# Minibinder substitutions against a Toprim domain protein

This site on a Toprim domain protein from Bacillales poses a mixed chemical problem: leucines and aromatic rings lie among glutamates and arginines, so a binder must cover nonpolar surface while accommodating charges of both signs. All structures and binding outcomes here come from computation, not measurement.

Target sequence: MQKVIIVEGKTDQRRLEEVLAEPVTFLLTHGTLGEEELLRRLLPYEREDVYIFVDADEPGNRLRRLLGRWFPRAKHLYTRKIYREIAHTPLAYLARVLDEAHFAVREEWLLAWERKVNGKERGRRRRRGRNRHFDEEEGSEGRGT

Starting minibinder, 63 residues: QEYEGEFRYGTRKELRKLIEKIYDATKNKMLFLNLVKQLMGSEPGDSIVFKVSKKDLEKIKKL

Computed backbone of the complex, before any changes:
């Protein structure tokens, strides 16, 4: 059973790939597809380990509801409402969402998040990824490796 | 006037291919969505049941 992420477009796929450290199959909904054509593309994967990761806006919410009706066993990943779109979501935050869903995530994003947590808490959780959100400022800018 | 079809399937791939052929033959969106929903709510060995017009039934019989 392979991991499959349904996203709206290629830009979303590429942004998630900047933080993933394992191969993932992406299925693109392409915003303009009719329901029938979308289902034809997604049906071959209906028994795989499917994740729905669409934008936190009105079109994304409609798409998520549609996909949830068709794939009731699919898992749902969310960006925050304040970011609205995956394209505007900090890479460190995306890395955290994926890490919590048990995807392998590139270590540079885990380390950046750990540094911010340790700086604030002075705790000893520095080898774990983490539960804090956030932090666009230090790890998210620029190149995204 | 509507007719009933019933199909017991052995594999999910078998039913997916049938659903696609039926849609390609009929272009009936509501039939397609109903069949997809039945696939999602069933397992191999189950039957699916659908209602079609005589026109669509004739197209399906040619498959």
């Amino acid at each position: 059973m392979q991991k499959v992420i349904i996203v709206e477009g290629k830009t979303d796929q590429r942004r998630l790939e900047e933080v993933l450290a394992e191969p993932v199959t992406f299925l693109l909904t392409h915003g303009t597809l009719g329901e029938e054509e979308l289902l034809r593309r997604l049906l071959p994967y209906e028994r795989e380990d499917v994740y729905i990761f669409v934008d936190a806006d009105e079109p994304g919410n409609r798409l998520r509801r549609l996909l949830g009706r068709w794939f009731p066993r699919a898992k749902h990943l969310y960006t925050r409402k304040i970011y609205r779109e995956i394209a505007h979501t900090p890479l460190a935050y995306l890395a955290r969402v994926l890490d919590e869903a048990h995807f392998a995530v590139r270590e540079e994003w885990l380390l950046a998040w750990e540094r911010k947590v340790n700086g604030k808490e002075r705790g000893r959780r520095r080898r774990r990824g983490r539960n804090r959100h956030f932090d666009e400022e230090e790890g998210s800018e620029g190149r995204g490796t | 006037q509507e007719y009933e079809g019933e199909f017991r399937y052995g594999t999910r791939k078998e039913l997916r291919k049938l659903i696609e052929k039926i849609y390609d033959a009929t272009k009936n969106k509501m039939l397609f969505l109903n069949l997809v929903k039945q696939l999602m709510g069933s397992e191999p060995g189950d039957s699916i049941v659908f209602k079609v017009s005589k026109k669509d039934l004739e197209k399906i019989k040619k498959l």

The starting binder meets the site with helix 1 (R12, R16, Y23, D24), helix 2 (K29, F32, L33, V36, M40) and a loop (E43). Each variant is compared with the baseline, the best design so far, which is initially the starting sequence. Substitutions always refer to the binder.

1. The predicted effect of R16K on binding is detrimental. In helix 1, the binder's R16 lies against target L43 and P44. Lysine keeps L43, gives up P44 and forms a salt bridge with target E46. Other contacts appear, including a salt bridge from binder E20 to target R40, while binder R12 stops packing against E46. Arginine's broad end may offer a fit that the added charge pairs cannot replace.

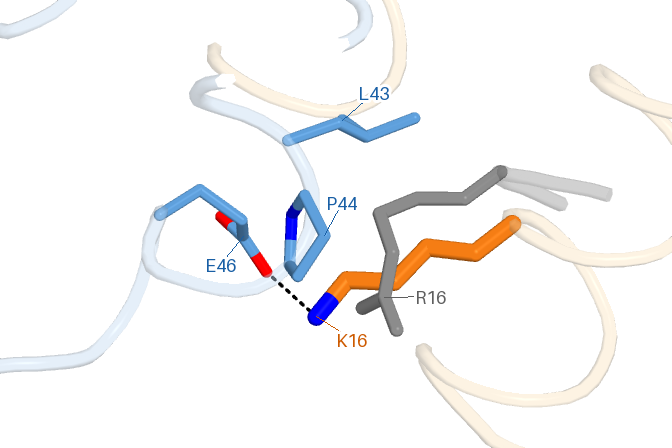
R16K beside target L43, P44 and E46, with the old side chain in gray, the new one in orange and target residues in blue. Each close-up shows one of several predicted models, with close polar atoms joined by dashes; the discussion ignores those that don't recur across predictions.

2. Binding-wise, the R12Q variant is predicted to be severely impaired. The binder's R12, in helix 1, forms a salt bridge with target E46 and rests against target R47 despite their like charges. With the shorter, neutral glutamine, the binder cannot be placed reliably. This suggests that arginine's reach and charge pairing outweigh any repulsion.

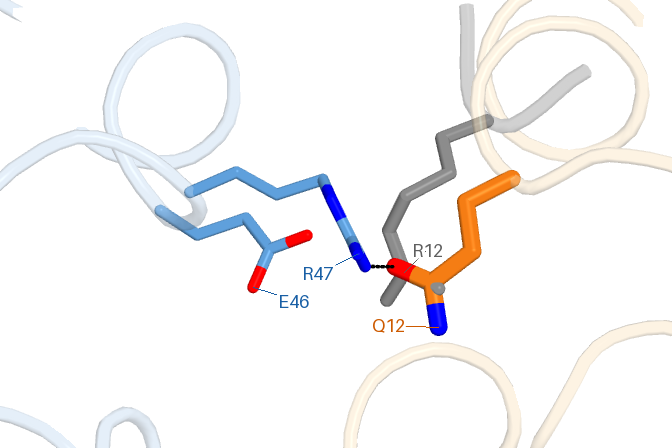
R12Q with target E46 and R47.

3. What L33V is expected to do is reduce binding sharply. In helix 2, the binder's L33 touches target E35, whereas the valine variant has no dependable bound structure. Valine is shorter and branches next to the backbone, so it may both reach less far and suit the helix less well.

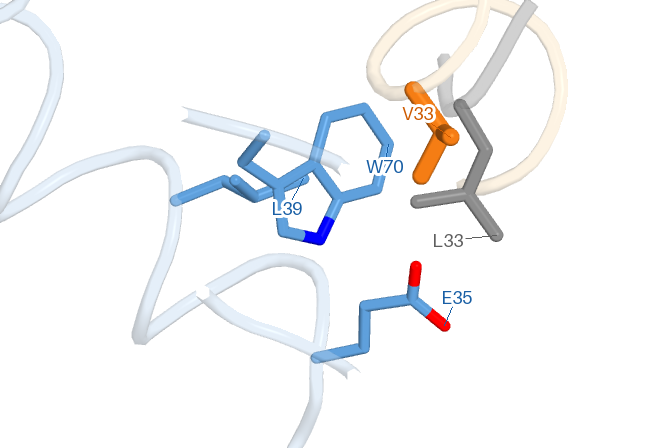
L33V with target E35, L39 and W70.

4. The modelled effect of E43S on binding is unfavorable. The binder's loop residue E43 forms a salt bridge with target R47, while serine makes no consistent target contact. Losing that charge pair is the likely cost.

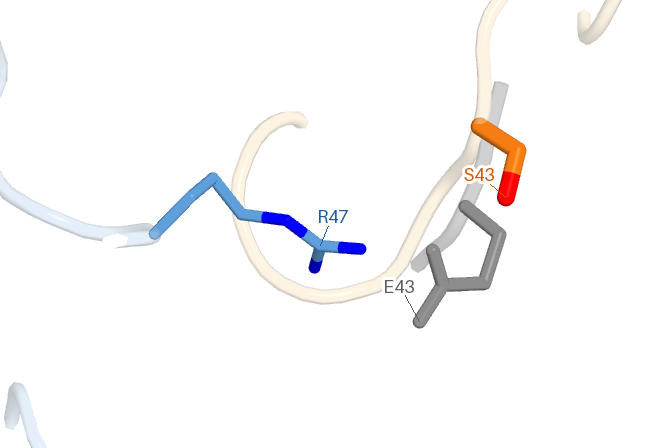
E43S with target R47.

5. In terms of predicted binding, the E43P variant is greatly impaired. Proline removes the carboxylate that pairs with target R47, and no clear binding arrangement emerges. Since it fares worse than serine, its restriction of the loop backbone may add a second penalty.

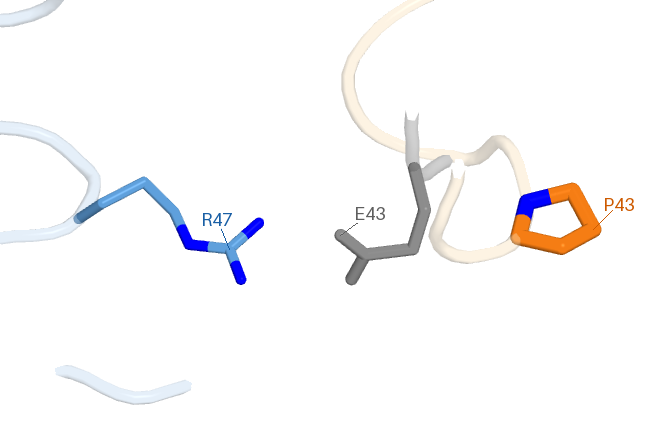
E43P with target R47, the variant laid onto the earlier design's pose.

6. E20M, basically, reduces computed binding. In helix 1, the binder's E20 only grazes target R40, while methionine lies against R40, L43 and P44. Binder R16 gains a salt bridge to target E46, binder Y23 and L39 gain packing, and binder R12 loses its packing against E46. These mostly added contacts do not explain the decline.

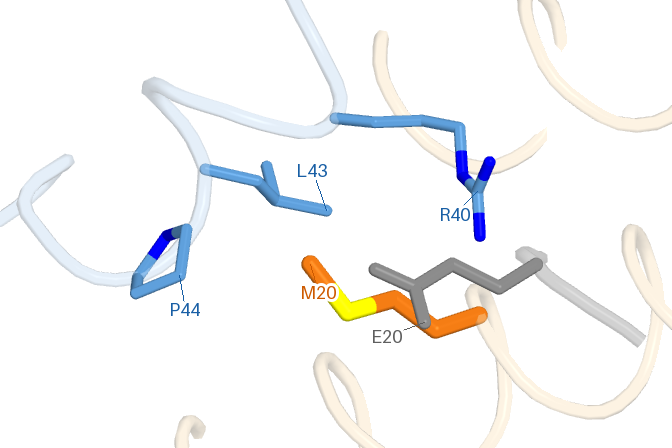
E20M with target R40, L43 and P44.

7. The effect of E43K on binding is predicted to be detrimental. The loop's salt bridge to target R47 disappears, lysine finds no lasting partner, and binder R12 again loses packing against target E46. Together with serine and proline, this charge reversal points to a preference for an acid opposite R47.

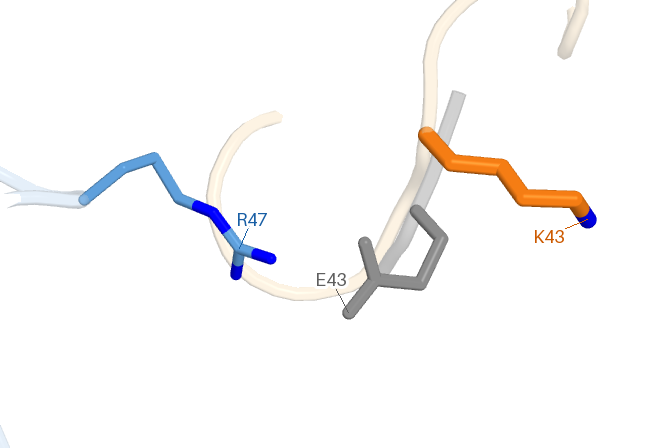
E43K with target R47.

8. Binding-wise, the R12Y variant is expected to be much weaker. Tyrosine is large but neutral, so it cannot reproduce arginine's salt bridge to target E46, and the binder's placement becomes uncertain. As with glutamine, the missing positive charge is a plausible cause.

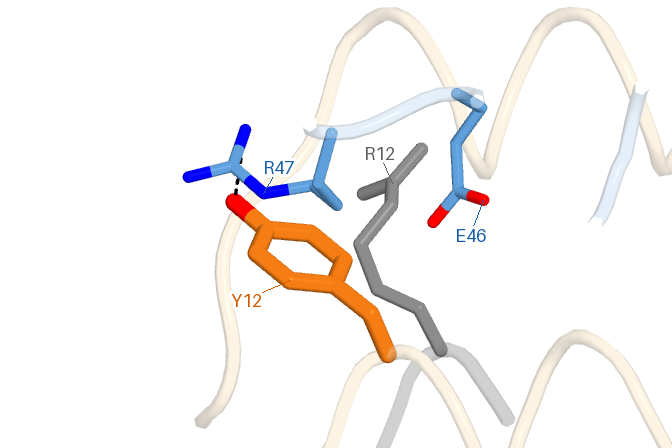
R12Y with target E46 and R47.

9. What R16A does is cut predicted binding steeply. Alanine removes most of the side chain that covers target L43 and P44, and no trustworthy complex results. The order of arginine, then lysine, then alanine suggests that this position depends on length and packing surface, which even a charged residue can supply.

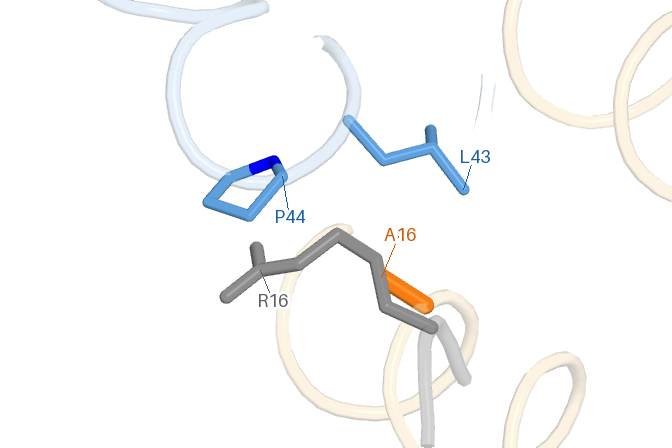
R16A with target L43 and P44.

10. The computed effect of V36T on binding is detrimental. The binder's V36, in helix 2, sits against target L39 and L43. Threonine keeps L43 but trades L39 for target W70, and binder M40 gains W70 while losing target E46. Threonine is close to valine in shape, so the cost may come from placing a hydroxyl among nonpolar groups.

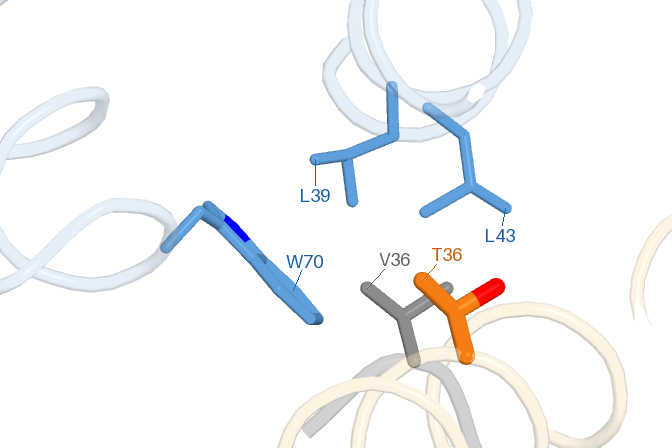
V36T with target L39, L43 and W70.

11. As modelled, the V36M variant is badly impaired in binding. Valine's contacts with target L39 and L43 give way to a complex too uncertain to interpret. Methionine is nonpolar but longer, which suggests that size matters here as well as hydrophobicity.

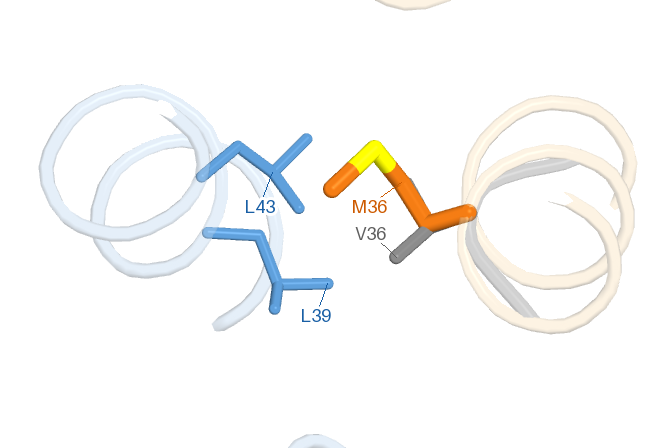
V36M with target L39 and L43, the variant superimposed on the earlier design's pose.

12. What L39Y is predicted to do is boost binding. The binder's L39, in helix 2, scarcely reaches target L43, whereas tyrosine rests against both L43 and E46. Its ring and polar tip plausibly suit this border between nonpolar and charged surface. Binder R12 loses packing against E46 here too, so that loss need not mean a poorer design. L39Y enters the baseline.

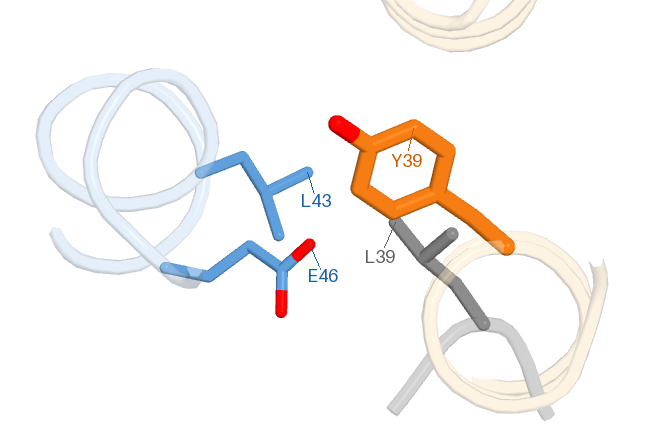
L39Y with target L43 and E46.

13. The expected effect of F32V on binding is strongly detrimental. In the baseline, binder F32 in helix 2 spans target E36 and L39. With valine, the prediction settles on no reliable placement, probably because the small side chain cannot cover the same surface as the ring.

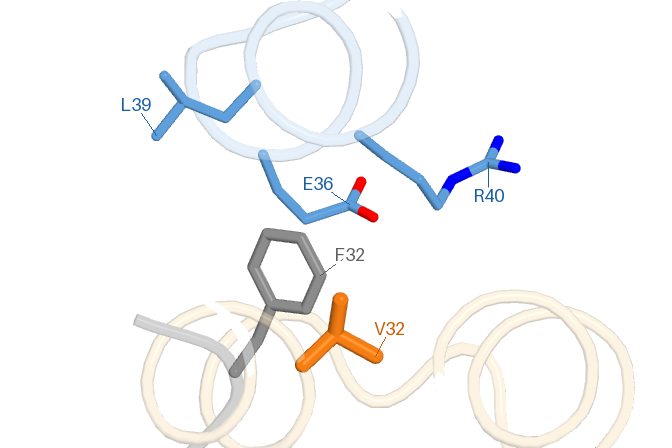
F32V with target E36, L39 and R40.

14. Binding-wise, the L33K variant is predicted to be improved. In this baseline, binder L33 touches target E35 and W70. Lysine keeps both and adds a salt bridge to E35, although binder M40 loses contact with target L43. Unlike valine, lysine seems long enough to preserve the packing while delivering a complementary charge. L33K joins L39Y in the baseline.

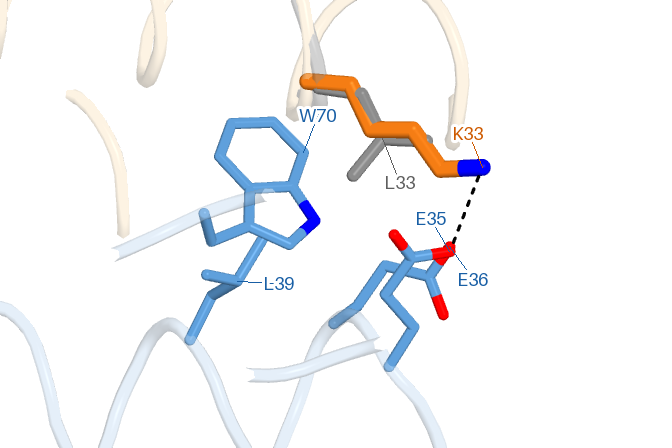
L33K with target E35, E36, L39 and W70.

15. E20N, basically, boosts modelled binding. Glutamate and asparagine both lie against target R40, so the contacts leave the gain unexplained. Given methionine's result on an earlier baseline, a short, neutral, polar side chain may suit this helix 1 position. The baseline becomes E20N+L33K+L39Y.

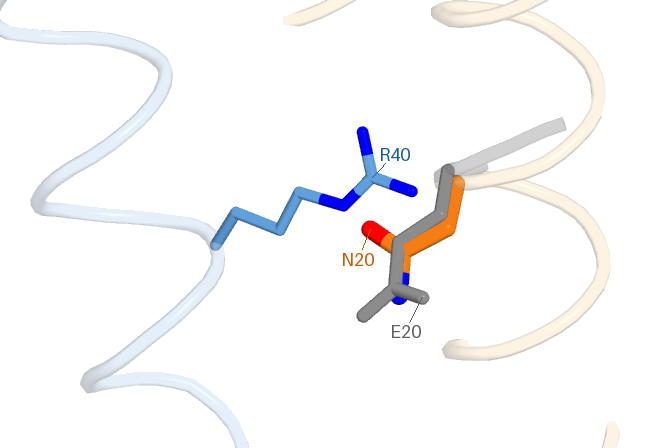
E20N with target R40.

16. The predicted effect of V36F on binding is severely detrimental. Binder V36 now touches target L43 and W70, and phenylalanine adds target L39 and F71. Binder Y23 gains contact with target R40, and binder Y39 hydrogen-bonds to target E46. However, binder M40 loses W70 and F71, binder S42 loses its backbone hydrogen bond to target R47, and binder K27 comes near the like-charged R40. The bulky ring appears to gain contacts at its neighbors' expense, and the baseline keeps valine.

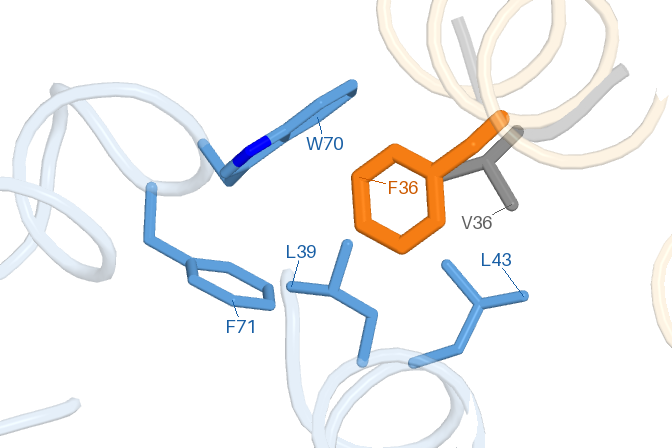
V36F with target L39, L43, W70 and F71.

The best design overall is E20N+L33K+L39Y. It is predicted to bind far better than the starting design, and its interface is modelled with confidence.

Final sequence: QEYEGEFRYGTRKELRKLINKIYDATKNKMLFKNLVKQYMGSEPGDSIVFKVSKKDLEKIKKL

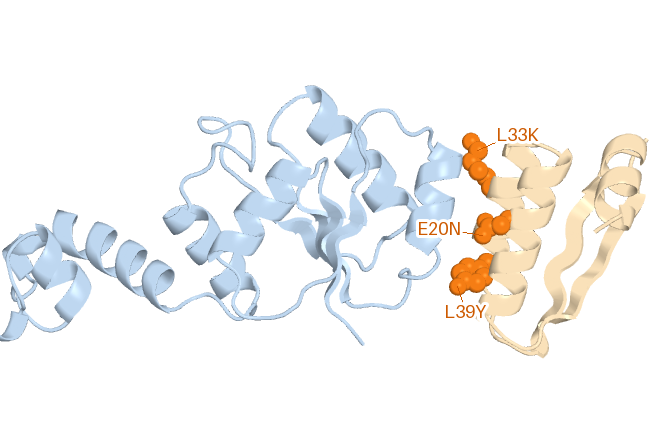
The whole final complex, with the target in pale blue, the binder in pale orange and the side chains of E20N+L33K+L39Y as orange spheres.

Over the target's nonpolar patch of L39, L43, W70 and F71, the predictions favor closely fitted side chains from helix 2. These are a large ring at binder F32, a compact nonpolar residue at V36, and tyrosine at position 39 beside target L43. Binder M40 also covers the target's aromatic rings, though no variant tests it.

Around that patch, the predictions favor three charge pairs: binder R12 with target E46, binder K33 with target E35, and binder E43 with target R47. A fourth, binder D24 with target R40, is present but untested. Of the residues tried, arginine does best at binder position 16, over target L43 and P44, and asparagine does best at position 20, beside target R40.

On the binder, the predictions argue against extra bulk or polarity at 36, smaller side chains at 16, 32 or 33, methionine at 20, and removing the original charge at 12 or 43, with proline the poorest choice tried at 43. Added contacts alone are a poor guide, and a substitution is better judged by the fit of the whole interface.